# Nanobody mutants against bacterial ribonuclease P protein

The target is the protein component of bacterial ribonuclease P.

Target sequence: MQPGAHHGLPASDPTGIGTVGQPKPSQTLTREERIRQRPDFLLIQQRGIRTRGRYMTIVGLPNVRSISRLGVVAPRRLGKAVRRNRAKRRVRELFRHNKPLVGLDLVVLPRREFLDAPFAVLLDDYQSTLRRQVRSRRSV

Starting nanobody, numbered sequentially along the chain: EVQLVESGGGLVQAGGSLRLSCAASGSISSIHQVGWYRQAPGKQRVVVASIFRDGKTLYSNSVKGRFTISRDNAKNTVYLQMNSLKPEDTAVYYCWLLDTNGNYYWGQGTQVTVSS

Modelled complex:
């Protein structure tokens, strides 16, 4: 993506927190982009802002890193391990396509209906939910 | 509307110190978190420190041990004490505020220049 297509207008959010980037070619979810440590999960769950979408809940917390990270909590109500693992893989794919441009730690909790929806529907819900996570406003 | 005004930037020799201030005013909902990020020309921005409503702090590894974020609730002001400054700390520093409704606000920035 060309940065110039982003306009660079005066209303630009210099923090970039919550700004959704352009879809990228298929990339693996790197080790650094995963939330793996229990204290990190606890911090995000205790202090993050929760936004409910139709098929998922997103808990977001600004981090102090240069990249955004993803954690997935697939609760037992989703079903058996096979279904929970499928949900995790789809959430990782959603994240790969739409990483926040700035360091935001996201914990995504798929709702019961998550696996019943086509990917395109989940992608739309993910994007709209993520945008409601952060609403950038210029200081006057 | 929320207003954030940064101050305290300037030119300093390597090894020196500066204290940045961020004064917040206007109709502020409950604060979730306040922080600082910096951006040097041609580089990606880096979030350097933040402080939660209850006073817990987070620091990036690049500034941990050298920078201290603090808050004075009576003055609605957040501070960034920057010690042991290095040339790589040169950047425009921006204050940002996140309220409990998910609204982010940011200031106009203050320049910090560290010469060797």

All structures here are predictions, and each binding outcome is computed from them rather than measured.

## 1. Leu58Ile and Tyr104Val

This mutant combines Leu58Ile in CDR2 with Tyr104Val in CDR3, and computed binding goes down sharply. In the parent sequence, Leu58 rests against target Leu43 and Val64. Binder Tyr104 meets target Ile17, Pro62 and Val134 and forms backbone hydrogen bonds with Arg135 and Arg137. The mutant has no reliable pose. Both replacements branch close to the backbone and may fit poorly, but their effects cannot be separated.

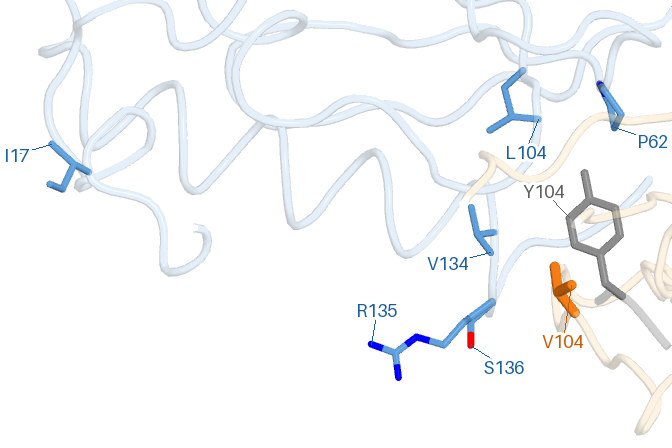
Tyr104Val near target Ile17, Pro62 and Val134, with the old side chain gray, the new one orange and target residues blue. These views use one predicted model apiece and draw its polar contacts as dashes; the description keeps to bonds found in a majority of the models.

## 2. Ile31Leu and Gly102Ala

With Ile31Leu in CDR1 and Gly102Ala in CDR3, computed binding goes up. Neither residue at position 31 makes steady contact with the target. Ala102 keeps glycine's backbone hydrogen bond to target Arg135 and adds contacts with Ile49 and Gln133. Its methyl group may fill a small gap, although either swap could account for the gain. Both enter the parent sequence.

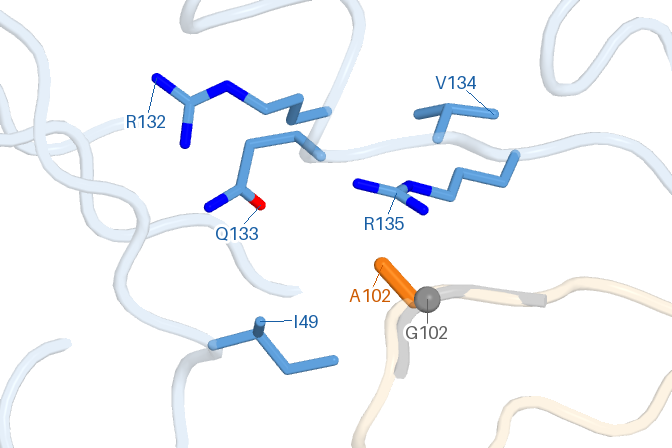
Gly102Ala beside target Ile49, Gln133 and Arg135.

## 3. Phe52Thr

Computed binding goes down steeply for the CDR2 swap Phe52Thr. The phenyl ring lies against target Arg47 and Leu61, whereas the threonine mutant cannot be placed with confidence. A short, polar side chain probably cannot cover the same surface.

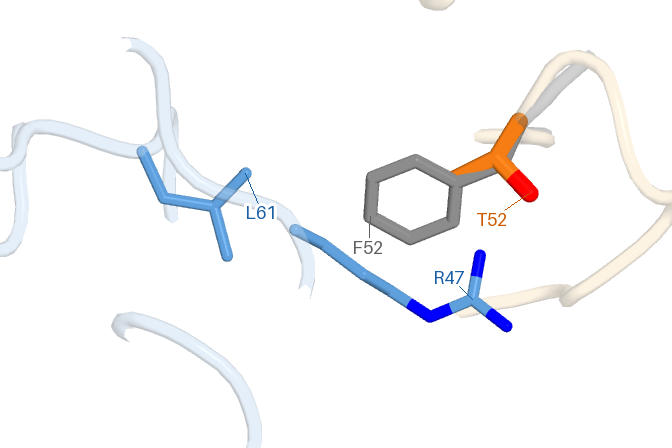
Phe52Thr laid onto the parent's pose, with target Arg47 and Leu61.

## 4. Thr100Pro and Asn101Gly

Two neighboring CDR3 swaps, Thr100Pro and Asn101Gly, bring computed binding down. Thr100 only grazes target Ile49, and proline has no steady contact. Gly101 turns asparagine's faint contact with target Arg135 into a backbone hydrogen bond, and binder Val2 gains one to Ser139. These additions do not explain the decline; altered loop flexibility might.

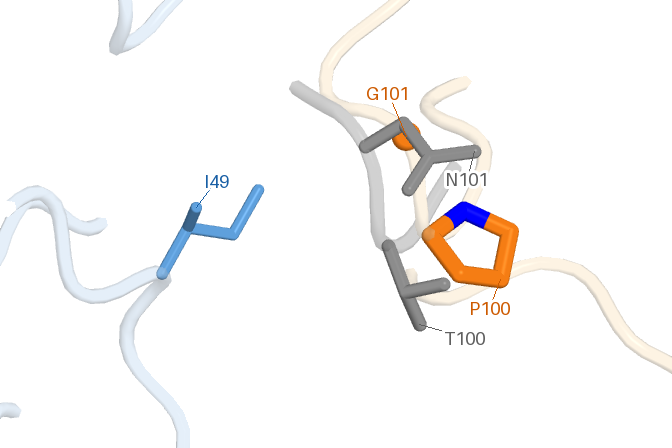
Thr100Pro and Asn101Gly near target Ile49.

## 5. Asp54Glu and Asn103Lys

Pairing Asp54Glu in CDR2 with Asn103Lys in CDR3 sends computed binding far down. In the parent sequence, Asp54 forms a salt bridge with target Arg47, and Asn103 leans on target Arg137. No dependable pose emerges for the mutant. Glutamate keeps the charge but may be too long, while lysine brings positive charge to an arginine-rich stretch. Either could be responsible.

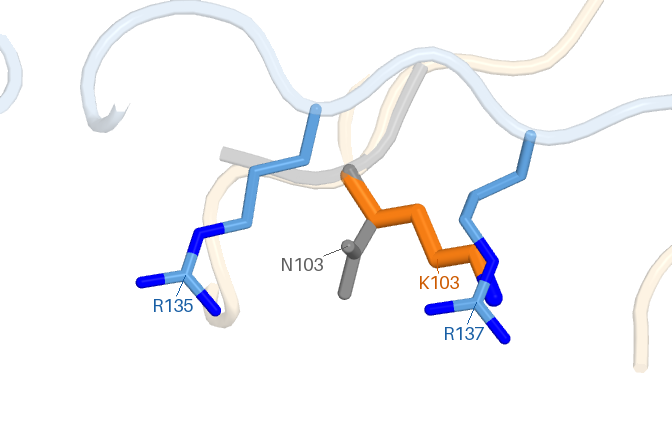
Asn103Lys laid onto the parent's pose, with target Arg135 and Arg137.

## 6. Ile28Thr

Ile28Thr, in CDR1, leaves computed binding essentially unchanged. Neither side chain engages the target consistently, which may be why a more polar residue is tolerated. The parent sequence keeps Ile28.

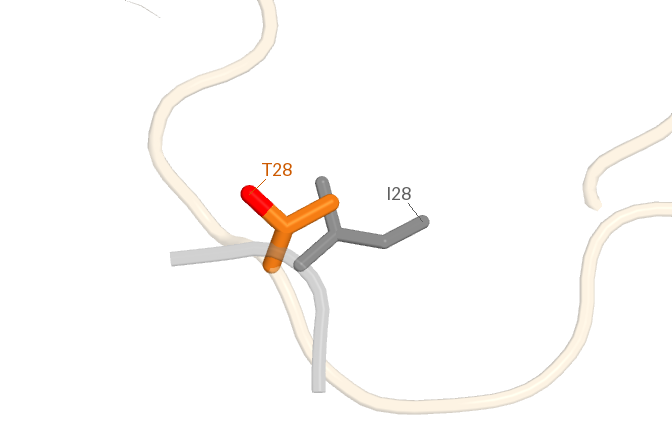
Ile28Thr, with no target residue close enough to draw.

## 7. Leu58Glu and Asp99Asn

For the mutant carrying Leu58Glu in CDR2 and Asp99Asn in CDR3, computed binding goes down by a wide margin. Leucine's close fit against target Leu43 and Val64 gives way to weak contacts between glutamate and Leu43, Pro62 and Val64. Binder Lys56 also loses Leu43, while Trp106 gains target Ser12. Position 99 brushes target Ile49 both before and after. A charge on a hydrophobic patch is a plausible cause, though this mutant alone cannot establish it.

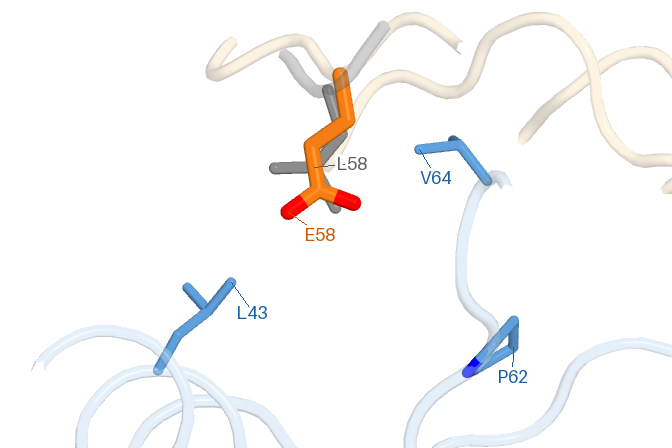
Leu58Glu beside target Leu43, Pro62 and Val64.

## 8. Asp99Asn

With Asp99Asn alone, computed binding holds steady. Asparagine, like aspartate, has only marginal contact with target Ile49, so the charge here seems to matter little. This points to Leu58Glu as the main cause of the preceding loss. The swap is not carried forward.

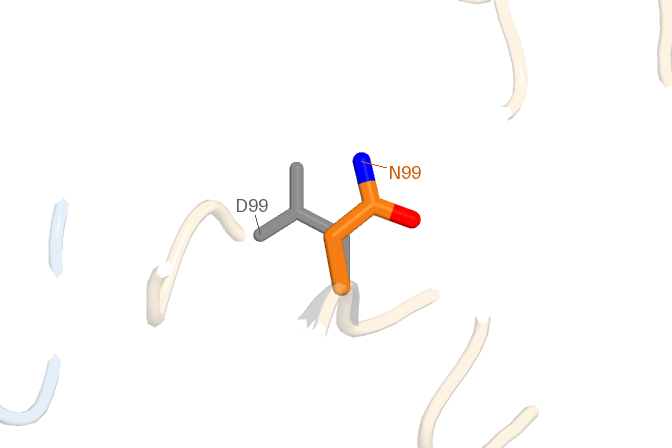
Asp99Asn, with no target residue within drawing range.

## 9. Asn101Tyr

The CDR3 swap Asn101Tyr gives about the same computed binding as the parent sequence. Asparagine's light contact with target Arg135 becomes a backbone hydrogen bond, which does not require an aromatic ring. Glycine makes this bond too, and neither mutant improves, suggesting that it adds little. Asn101 stays.

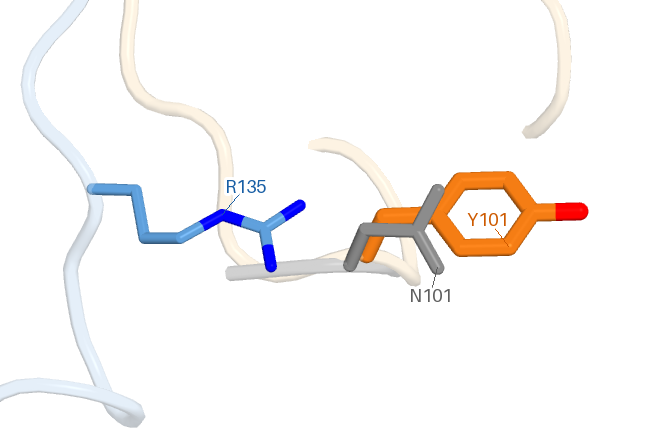
Asn101Tyr next to target Arg135.

## 10. Gln33Trp and Tyr105Glu

When Gln33Trp in CDR1 accompanies Tyr105Glu in CDR3, computed binding goes down heavily. In the parent sequence, Gln33 sits against target Pro62 and Tyr105 against target Arg137; the mutant's placement is uncertain. Tryptophan may crowd Pro62, or glutamate, despite its complementary charge, may be a poor substitute for a ring lying along arginine. The two possibilities remain unresolved.

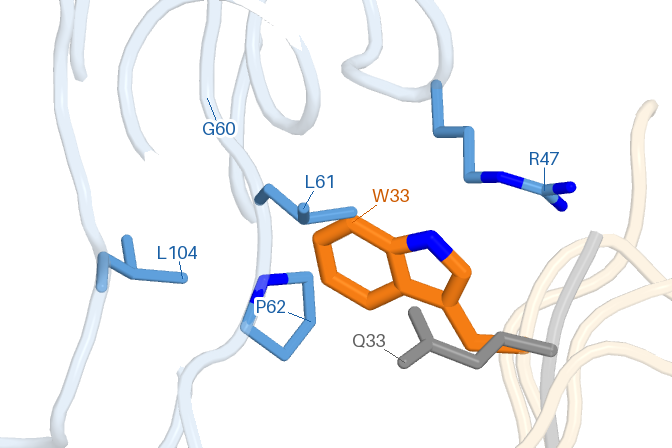
Gln33Trp laid onto the parent's pose, near target Arg47, Leu61 and Pro62.

## 11. Gln33Met

Gln33Met, in CDR1, takes computed binding up. Methionine retains the contact with target Pro62, and the gain comes even though binder Asn103 loses its contact with Arg137. Similar in length to glutamine, flexible and nonpolar, methionine probably suits the proline ring better without adding much bulk. Met33 joins Leu31 and Ala102 in the parent sequence.

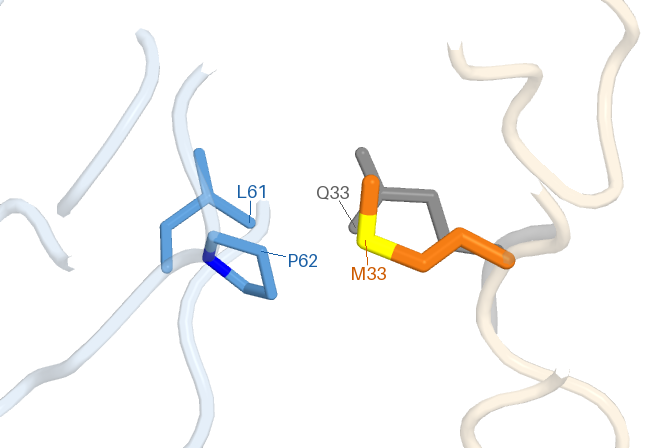
Gln33Met beside target Leu61 and Pro62.

## 12. Ala102Tyr

Computed binding goes down markedly with Ala102Tyr in CDR3. Tyrosine keeps the contact with target Ile49 and the backbone hydrogen bond to Arg135, but loses Gln133. Binder Arg45 also loses its hydrogen bond to the backbone of target Asp13. New hydrogen bonds from binder Val2 to target Val140 and from binder Asn103 to target Arg137 do not compensate. The ring may be too large for a site that accommodates glycine and alanine, shifting the nanobody's seating.

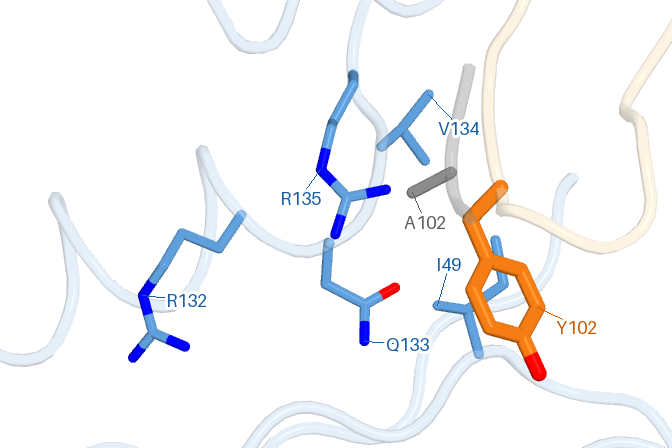
Ala102Tyr beside target Ile49, Gln133 and Arg135.

## 13. Leu58Trp

The CDR2 swap Leu58Trp drives computed binding far down. Leucine nestles against target Leu43 and Val64, but with tryptophan no trustworthy pose is found. Together with the glutamate mutant, this suggests that the patch needs a side chain that is both nonpolar and of suitable size and shape.

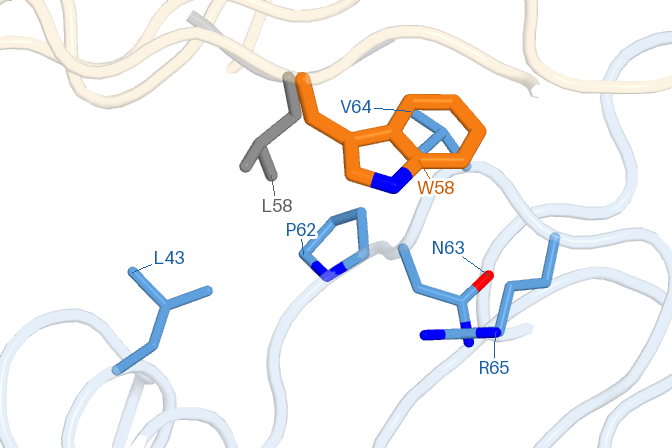
Leu58Trp laid onto the parent's pose, near target Leu43, Pro62 and Val64.

## 14. Tyr104Gly

With Tyr104Gly in CDR3, computed binding goes down drastically. The swap removes the side chain that spans target Ile17, Pro62 and Val134, and the predicted pose becomes unreliable. Glycine could in principle keep the backbone hydrogen bonds to Arg135 and Arg137, so the ring probably anchors this segment. The earlier loss with valine is consistent with that reading, although that mutant carries a second swap.

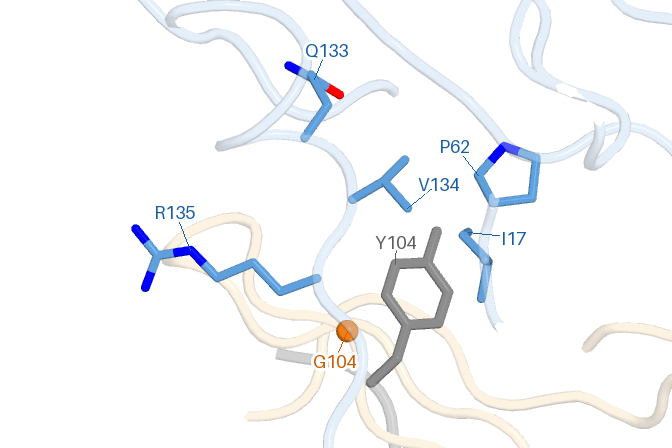
Tyr104Gly near target Ile17, Pro62, Val134 and Arg135.

## 15. Asp54Lys

Reversing a CDR2 charge with Asp54Lys brings computed binding down greatly. The salt bridge to target Arg47 disappears, and lysine finds no steady partner. Binder Arg45 gains a contact with target Ser12, and binder Asn103 touches and hydrogen-bonds to Arg137, but these do not offset the loss. The missing ion pair, perhaps with repulsion between like charges, is the likely cause.

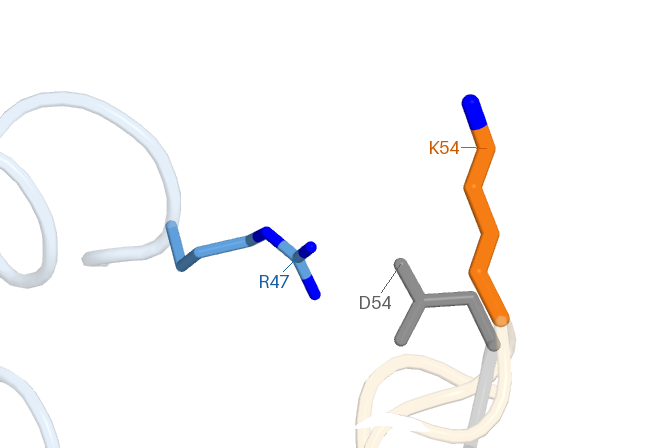
Asp54Lys near target Arg47.

## 16. Leu31Ile

Leu31Ile restores the starting residue in CDR1, and computed binding goes down. Neither isomer contacts the target steadily, and the mutant even gains contacts between binder Asn103 and target Arg137 and between binder Trp106 and target Thr15. Contacts therefore do not explain the result; leucine may favor a better loop shape. Leu31 is retained, and may have contributed to the gain in mutant 2.

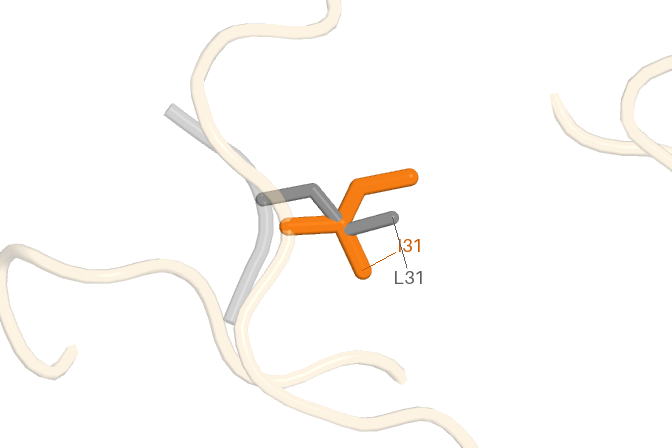
Leu31Ile, with no target residue near enough to show.

## The resulting design and what the target favors

The best design is mutant 11, carrying Ile31Leu, Gln33Met and Gly102Ala. Its computed binding is far above that of the starting nanobody, and its interface is predicted with confidence.

Final sequence: EVQLVESGGGLVQAGGSLRLSCAASGSISSLHMVGWYRQAPGKQRVVVASIFRDGKTLYSNSVKGRFTISRDNAKNTVYLQMNSLKPEDTAVYYCWLLDTNANYYWGQGTQVTVSS

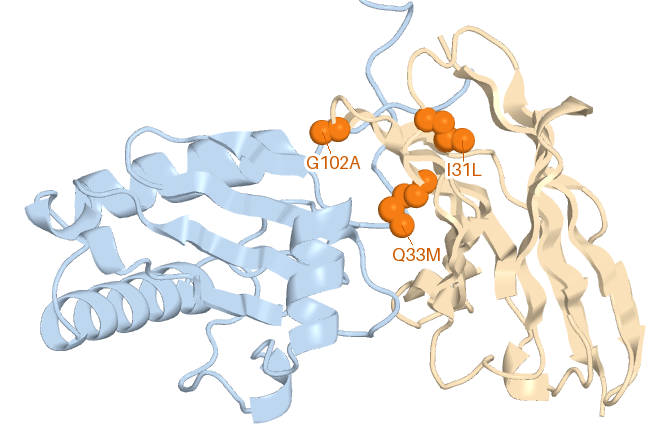
The whole final complex, with the target pale blue, the binder pale orange and side chains that differ from the start as orange spheres.

The predictions favor close nonpolar packing supported by a well-placed salt bridge. In CDR2, they favor an aromatic Phe52 against target Leu43, Arg47 and Leu61, an acidic Asp54 paired with Arg47, and a medium-sized, nonpolar Leu58 against Leu43 and Val64. Target Pro62 is covered by binder Met33, Trp96, Leu98 and Tyr104, with methionine preferred to glutamine at position 33.

In CDR3, the predictions favor a large ring at position 104 and a small side chain at 102, whose backbones pair with the target's Arg135 to Arg137 segment. Binder Tyr37, Arg45 and Trp106 hold the target loop around Pro14, although no swap tests them. Leucine is preferred to isoleucine at binder position 31 despite lacking steady contact, while the single swaps at 28, 99 and 101 make little difference.

The predictions argue against shrinking binder Phe52 or Tyr104, placing a positive charge at 54, putting an acidic or bulky residue at 58, and adding a large ring at 102. Extra hydrogen bonds at the edge of the interface are not expected to make up for disturbing these positions.